Researcher: The target is the NTP pyrophosphohydrolase MazG putative catalytic core domain-containing protein from Actinomycetes.

Target sequence: MTKDDNRSNDLLFAVSQWIDNAPQNEGRDPEALLWGRTAKVSEEAGEVIAALVGALGHNPRKGVHDTLEHVEYELLDVSMTALCAVAHLYSRRGEKPDLLGLLDQHIRTVAERAGVAEPPR

Starting minibinder: GDDDDDDDDRLSRRIARIVSRQYVDFINNIKRKLERQLDAARDRVDEDDSAENRRLVDILEYVLEDYYDNIAKSEAFEDIQDVAEAEDDDD

The two are predicted to dock like this:
Amino acid sequence: MTKDDNRSNDLLFAVSQWIDNAPQNEGRDPEALLWGRTAKVSEEAGEVIAALVGALGHNPRKGVHDTLEHVEYELLDVSMTALCAVAHLYSRRGEKPDLLGLLDQHIRTVAERAGVAEPPR
Amino acid sequence: GDDDDDDDDRLSRRIARIVSRQYVDFINNIKRKLERQLDAARDRVDEDDSAENRRLVDILEYVLEDYYDNIAKSEAFEDIQDVAEAEDDDD
């Protein structure tokens, strides 16, 4: 891992821990925390929808009040939220793997399944 | 032609309404089911005040109050509801 990769991975685990250490999460049942992380993914999906309808001007009250650039930002938030939830799963076991490496492996697996895999090395 | 643009906008608005309605229903259905389960879990504690029965109440209260209620109060959710409830111009 490069220095920037290590920093990003450390930040993902730090954000996940920051969420777990929030006052409303302290002392909570581990199952509740897992459901909270899935609820956050559902919330971020709503943020993407809201940004897109705002960018397309379909809100009858607000008209056009958002941008596709903000839609991209919200999609990145979905991705970060999901990775933070994966970080939570590993932190419960006392582990701190390379999350971006896990994502890369998953991307490669999906690409191979879809027939768009990288050329042979 | 020119009326292809009007048809595209009408279709885009219809898609937005459908997707927005489905998301609103998704969140509201989850909230309704969790509220029913919380009521039942509280009744179970009233009948048998055990650590396991209290644990279920605590989990349901947390997930409902700290997450799904907050989603439903959000500005994003209000915006989605506005789209979901919008009248079709040609409807």
């Amino acid at each position: 891992m490069t220095k920037d990769d290590n920093r990003s991975n450390d930040l993902l685990f730090a954000v996940s821990q920051w969420i777990d250490n929030a006052p409303q999460n302290e002392g909570r049942d581990p199952e509740a925390l897992l459901w909270g992380r899935t609820a956050k993914v559902s919330e971020e999906a709503g943020e993407v929808i809201a940004a897109l309808v705002g960018a397309l001007g379909h809100n009858p009250r607000k008209g056009v009040h958002d941008t596709l650039e903000h839609v991209e930002y919200e999609l990145l938030d979905v991705s970060m939220t999901a990775l933070c939830a994966v970080a939570h799963l590993y932190s419960r076991r006392g582990e701190k793997p390379d999350l971006l490496g896990l994502l890369d492996q998953h991307i490669r697996t999906v690409a191979e399944r879809a027939g768009v895999a990288e050329p042979p090395r | 032609g020119d009326d292809d643009d009007d048809d595209d906008d009408r279709l885009s608005r219809r898609i937005a309404r459908i997707v927005s309605r489905q998301y609103v229903d998704f969140i509201n259905n989850i909230k309704r089911k969790l509220e029913r389960q919380l009521d039942a879990a509280r009744d179970r504690v009233d009948e048998d005040d055990s650590a396991e029965n209290r644990r279920l109440v605590d989990i349901l209260e947390y997930v409902l109050e700290d997450y799904y209620d907050n989603i439903a109060k959000s500005e994003a959710f209000e915006d989605i509801q506005d789209v979901a409830e919008a009248e079709d111009d040609d409807d």

Modeller: The structures and binding effects discussed here may be plausible, but all are predicted rather than measured.

Researcher: The first step is Asp66→Asn + Val83→Tyr in the binder. Asp66, on helix 2, grazes the target's Gln24, while Val83, on helix 3, rests against its Val53 and Asn59. What happens?

Modeller: Computed binding goes down, so the starting sequence remains the working design. Asn66 settles against target Gln24, and Tyr83 additionally reaches target Pro60 and His58, hydrogen-bonding to the latter's backbone. However, binder Glu75 loses its salt bridge to target Lys62, which may outweigh those gains.

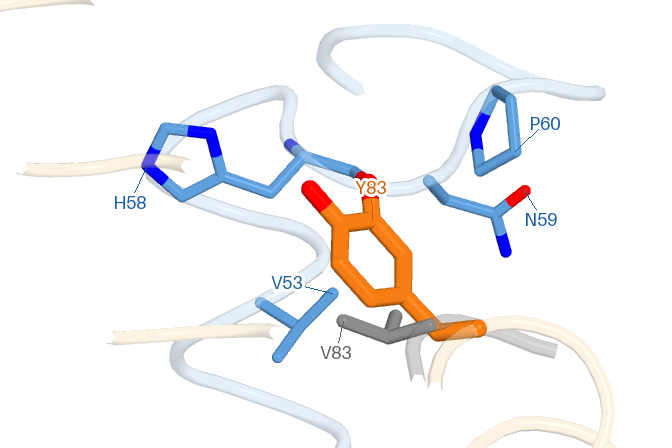
Val83→Tyr is shown with the old side chain gray, the new one orange, and target Val53, His58, Asn59 and Pro60 blue. Throughout, dashed lines are the polar contacts of just the one model drawn; the text counts only contacts that most of the models share.

Researcher: What about Ile59→Tyr + Glu75→Asn? Ile59, on helix 2, lies against target Asp29, Glu31 and Ala32, and Glu75 makes that Lys62 bridge from helix 3.

Modeller: Computed binding falls sharply. Tyr59 keeps the same neighbours, but neutral Asn75 has no lasting target contact, and binder Arg55 loses its packing against target Asp29 and its bridge to Glu31. The bulky ring may be displacing Arg55.

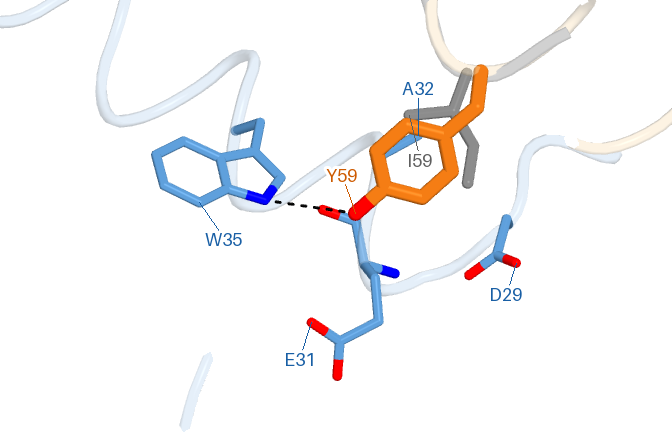
Ile59→Tyr is shown with target Asp29, Glu31, Ala32 and Trp35.

Researcher: And Ser12→Lys + Asp79→Ile? Ser12, on helix 1, hydrogen-bonds to target His58. Asp79, on helix 3, pairs with the target's loop residues Arg61 and Lys62.

Modeller: That lowers computed binding. Lys12 only brushes His58. Ile79 meets target Ala50 and His65 but cannot form salt bridges, and the binder's Glu75 bridge also goes. Nonpolar contact seems a poor trade for charge pairing beside this basic loop.

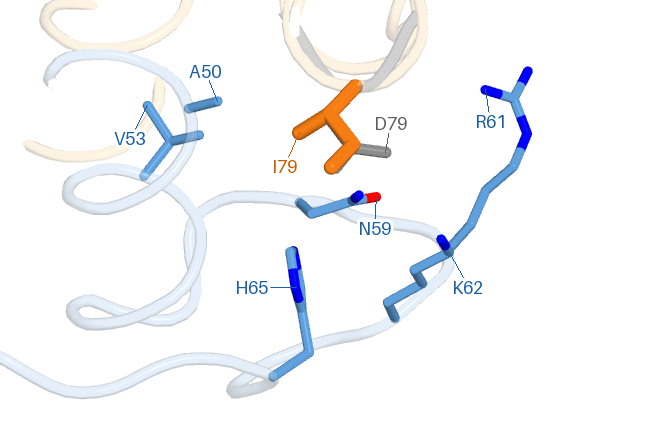
Asp79→Ile appears among target Ala50, Arg61, Lys62 and His65.

Researcher: Next is Tyr68→Val + Ala76→Asp. Tyr68, on helix 2, touches target Ala39, and Ala76, on helix 3, touches target Glu47.

Modeller: Computed binding goes far down, and the binder cannot be placed reliably, so its new contacts are unknown. Asp76 could be repelled by Glu47, while the shorter valine might not reach Ala39.

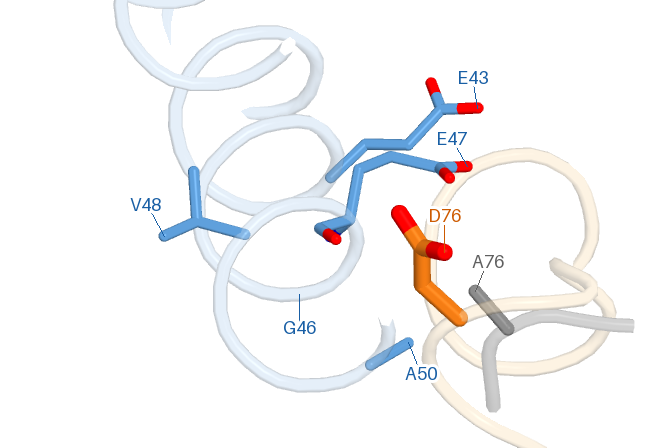
Ala76→Asp is laid onto the earlier design's pose, near target Glu43, Gly46, Glu47 and Ala50.

Researcher: How does Asp66→Thr + Glu78→Pro fare? Asp66 skims target Gln24, and Glu78, on helix 3, hardly reaches target Arg61.

Modeller: It brings computed binding down. Neither new residue holds a target contact, and the binder's Glu75 bridge disappears again. Proline lacks a backbone amide hydrogen and may distort helix 3.

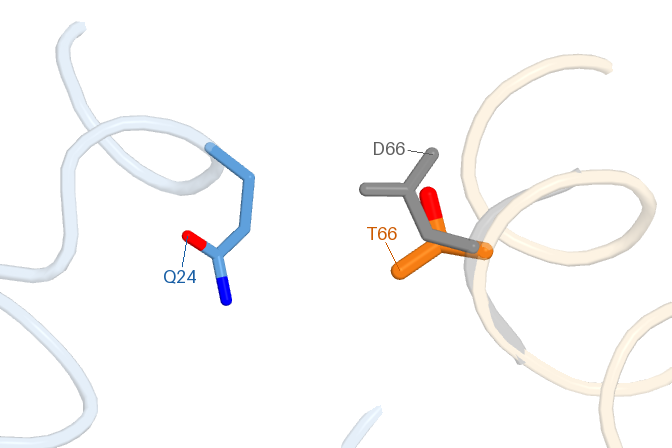
Asp66→Thr is shown beside target Gln24.

Researcher: Take Ile59→Ser + Ile71→Asp, both on helix 2. Ile59 covers target Asp29, Glu31 and Ala32, and Ile71 leans on target Glu43.

Modeller: There is a large drop in computed binding. Ser59 hydrogen-bonds to Asp29's backbone and still touches Ala32, while Asp71 puts negative charge beside Glu43. Other contacts shift, and binder Arg55 loses its Glu31 bridge. Repulsion and reduced nonpolar coverage probably both contribute.

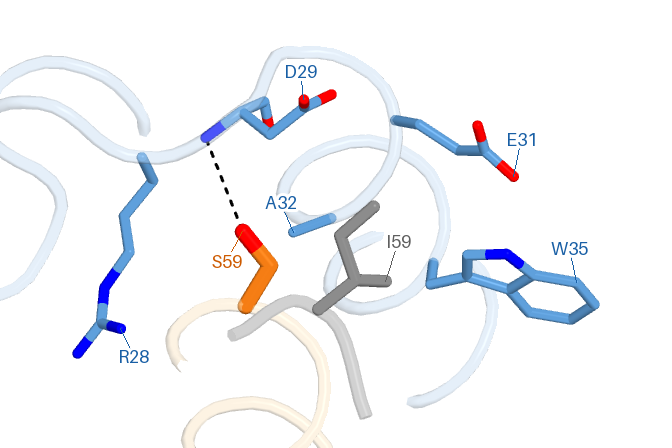
Ile59→Ser appears with target Arg28, Asp29, Glu31, Ala32 and Trp35.

Researcher: What of Asp79→Gln + Asp82→Glu? Both helix 3 aspartates pair with target Arg61, and Asp79 also with target Lys62.

Modeller: Computed binding declines. Gln79 hydrogen-bonds to the target's Asn59, His65 and Ala50 backbone. Glu82 keeps the Arg61 bridge and also bonds to Asn59, but binder Val83 leaves target Val53. The new hydrogen bonds apparently cannot repay the lost charge and packing.

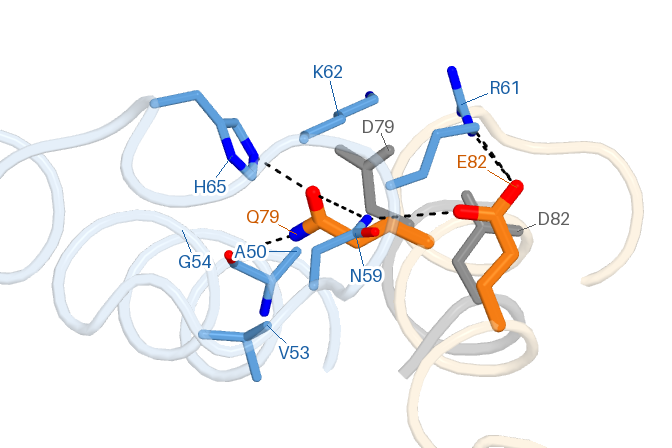
Asp79→Gln + Asp82→Glu is shown with target Ala50, Asn59, Arg61, Lys62 and His65.

Researcher: And Phe26→Gln + Asp58→Ser? Phe26, on helix 1, grazes target Ser42, as Asp58, on helix 2, does target Arg28.

Modeller: Computed binding goes down. Gln26 has no persistent target contact and Ser58 stays at the fringe of Arg28, differences too small to explain the result.

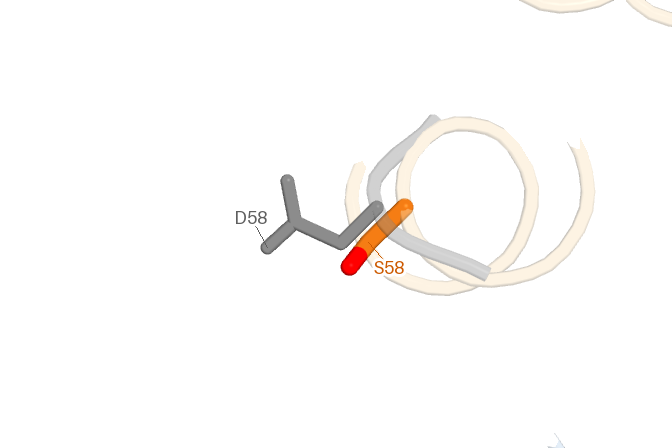
Asp58→Ser is shown with no target residue near enough to draw.

Researcher: Next comes Glu75→Asp + Ile80→Lys. Glu75 pairs with target Lys62, and Ile80, also on helix 3, sits over target Gly46, Ile49 and Ala50.

Modeller: Computed binding drops steeply, leaving no trustworthy arrangement of the complex. Burying lysine's charge against that nonpolar patch is a likely cost, though shortening the acid at 75 could matter too.

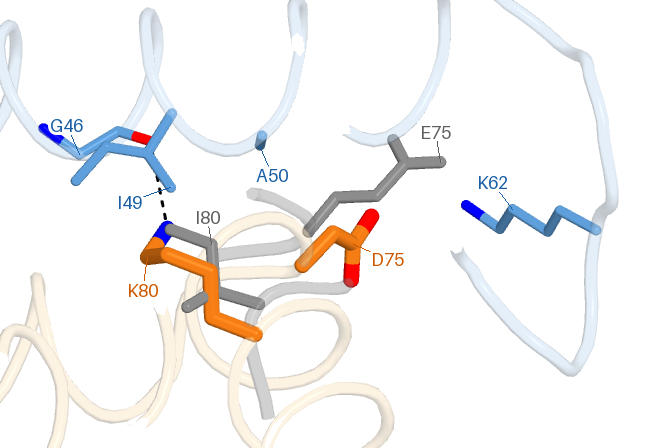
Glu75→Asp + Ile80→Lys is shown with target Gly46, Ile49, Ala50 and Lys62.

Researcher: What about Ala16→Ser + Asp69→Val? Ala16, on helix 1, touches target His58, while Asp69, on helix 2, has no regular target partner.

Modeller: Computed binding goes up, and both replacements enter the working design. Ser16 keeps the packing and hydrogen-bonds to His58, while binder Ser12 loses its own bond there. Val69 makes no lasting target contact. A small hydroxyl may suit the histidine, but either replacement could account for the gain.

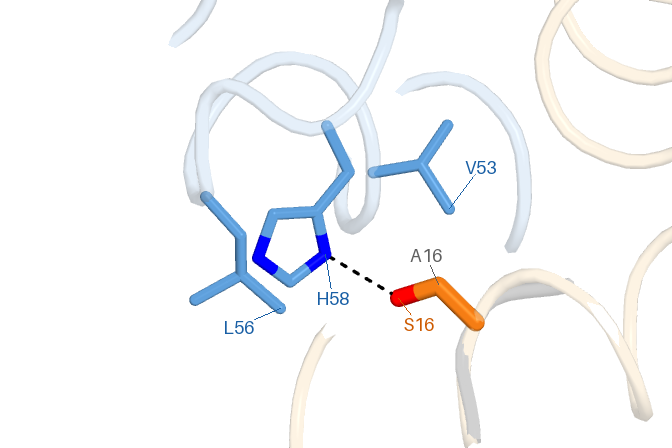
Ala16→Ser appears beside target Val53, Leu56 and His58.

Researcher: From there, what does Asp66→Val + Val83→Ala do? Asp66 grazes target Gln24, and Val83 contacts target Val53 and Asn59.

Modeller: It reduces computed binding. Val66 still only skims Gln24, and Ala83 keeps Val53 but loses Asn59. Alanine may be too small to fill that spot.

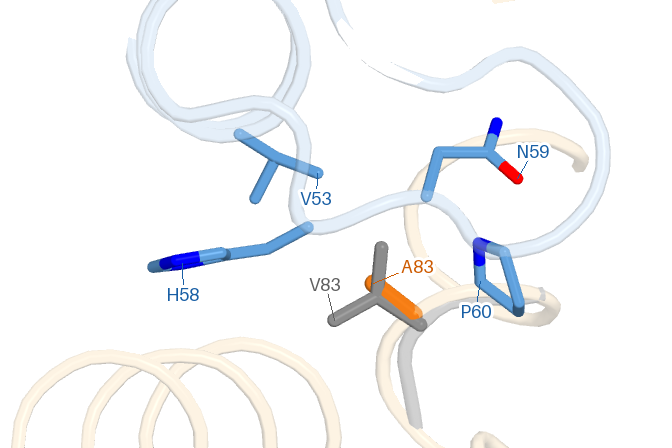
Val83→Ala is shown with target Val53, His58, Asn59 and Pro60.

Researcher: And Arg14→Lys + Ile30→Val? Both sit on helix 1 without a stable target contact.

Modeller: Computed binding is essentially unchanged, and neither is kept. The new residues also stay off the interface, where such conservative replacements plausibly matter little.

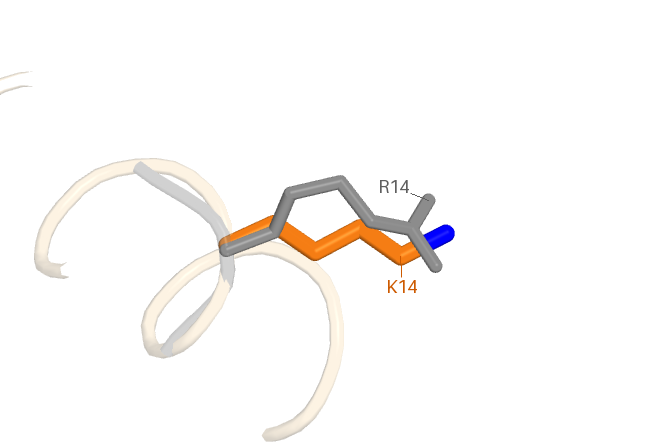
Arg14→Lys appears with no target residue within drawing range.

Researcher: The next step is Asp66→Glu + Glu75→Leu. Asp66 lightly touches target Gln24, and Glu75 bridges to target Lys62.

Modeller: Computed binding moves down. Glu66 remains marginal to Gln24, and Leu75 finds no steady partner. The missing salt bridge is the likelier cause.

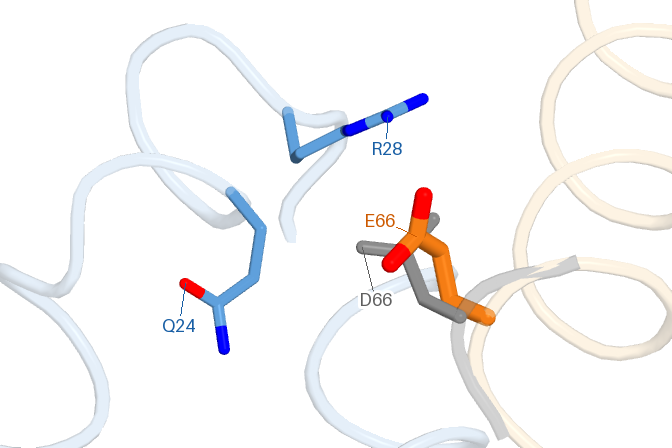
Asp66→Glu is shown near target Gln24 and Arg28.

Researcher: How about Ser16→Met + Glu75→Asn? Ser16 hydrogen-bonds to target His58, and Glu75 holds target Lys62.

Modeller: The pair lowers computed binding. Met16 spreads over target Leu52, Val53 and His58 without the hydrogen bond, and Asn75 lets go of Lys62. Broader packing does not appear to offset those polar losses.

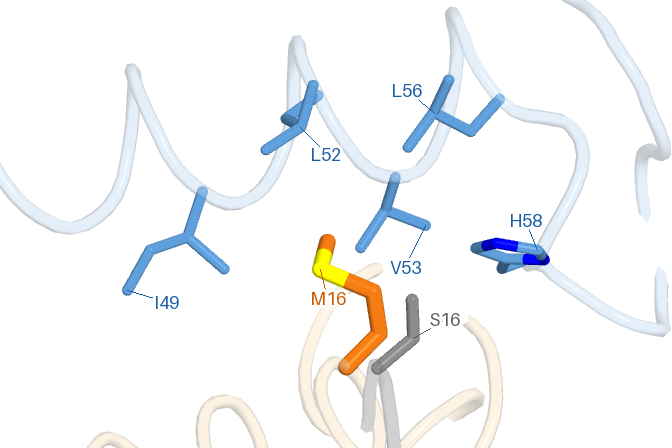
Ser16→Met appears among target Ile49, Leu52, Val53, Leu56 and His58.

Researcher: Consider Ser20→Met + Tyr62→Asp. Ser20, on helix 1, brushes target Ile49 and Val53. Tyr62, on helix 2, hydrogen-bonds to the target's Asn25 and nestles against its Arg28, Ala32 and Leu33.

Modeller: Computed binding falls a long way, and the placement is too uncertain to read contacts from. Aspartate probably cannot replace the ring's broad packing, and methionine might crowd its site.

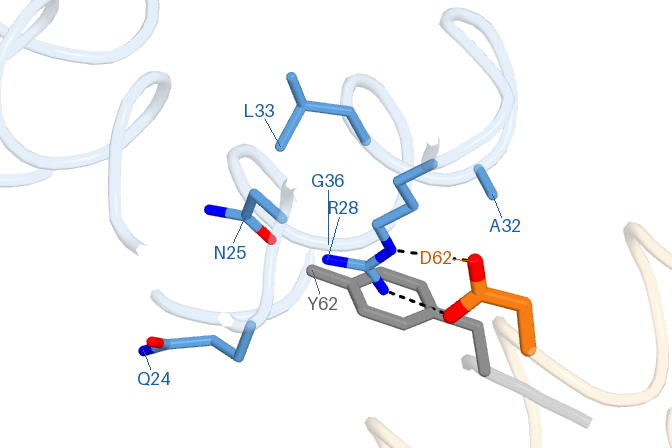
Tyr62→Asp is shown with target Asn25, Arg28, Ala32 and Leu33.

Researcher: And Tyr62→Phe + Val83→Pro? Tyr62 has those same partners, and Val83 meets target Val53 and Asn59.

Modeller: Again computed binding goes far down, with no dependable placement. Phenylalanine lacks the hydroxyl for bonding to target Asn25, and proline may disrupt helix 3. Their effects cannot be separated.

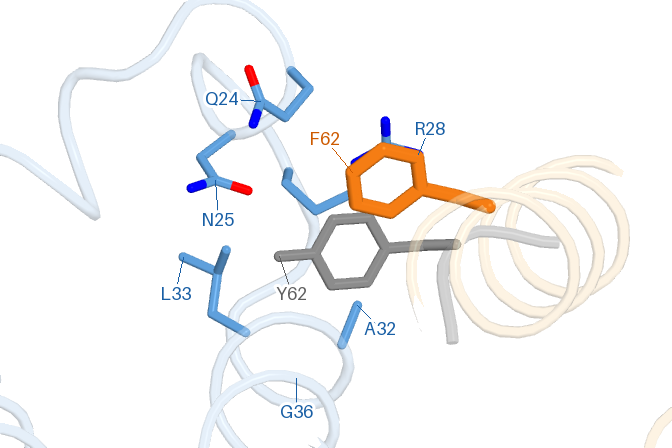
Tyr62→Phe is laid onto the earlier design's pose, beside target Asn25, Arg28, Ala32 and Leu33.

Researcher: What does Asp43→Ala + Tyr67→His do? Asp43, on helix 1, has no consistent target contact. Tyr67, on helix 2, lies over target Gly36 and Ala39.

Modeller: Computed binding rises, so the working design takes both. His67 covers the same residues, and binder Asp66 gains a salt bridge to target Arg28. The smaller ring may let helix 2 settle into that pairing, though alanine could also help by stabilizing helix 1.

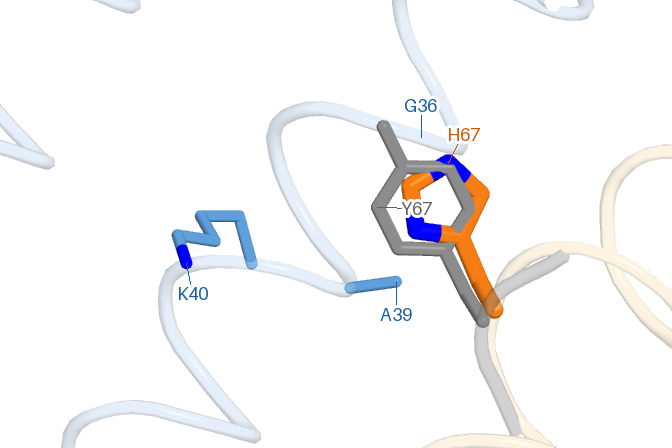
Tyr67→His is shown with target Gly36, Ala39 and Lys40.

Researcher: Which design comes out best overall?

Modeller: The one carrying Ala16→Ser + Asp43→Ala + Tyr67→His + Asp69→Val, whose computed binding is far above the start's.

Final sequence: GDDDDDDDDRLSRRISRIVSRQYVDFINNIKRKLERQLDAARARVDEDDSAENRRLVDILEYVLEDHYVNIAKSEAFEDIQDVAEAEDDDD

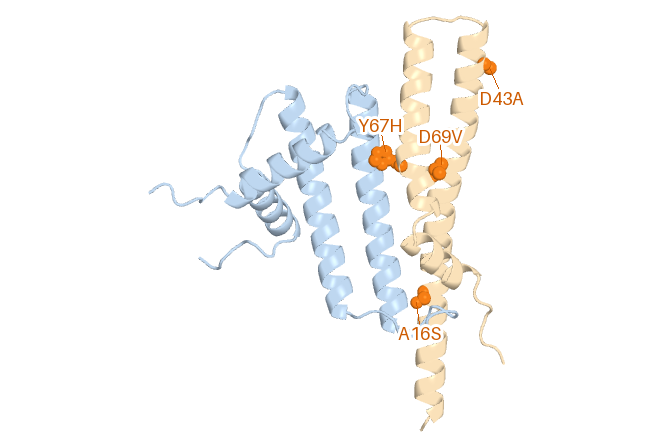
The whole final complex shows the target pale blue, the binder pale orange, and side chains that differ from the start as orange spheres.

Researcher: So what does this target want from a binder?

Modeller: Replacements come in pairs here, so individual preferences are inferred. The predictions favor acids at binder positions 75, 79 and 82, facing target Arg61 and Lys62. Binder Arg55 complements target Asp29 and Glu31, and binder Asp66 pairs with target Arg28.

Between those charged regions, they favor nonpolar packing of the right size: binder Ile59 at target Ala32, Ile80 at target Ile49 and Ala50, and Val83 at target Val53. They also favor binder Tyr62 reaching target Asn25, a compact ring at 67 over target Gly36 and Ala39, and a small hydrogen-bonding residue at 16 beside target His58. Binder Val19 and Tyr23 against target Ile49, and binder Val63 against target Trp35, also line the interface but remain untested.

The predictions disfavor acids facing target Glu43 or Glu47, charge at binder position 80, proline in helix 3, and giving up salt bridges for extra packing or neutral hydrogen bonds.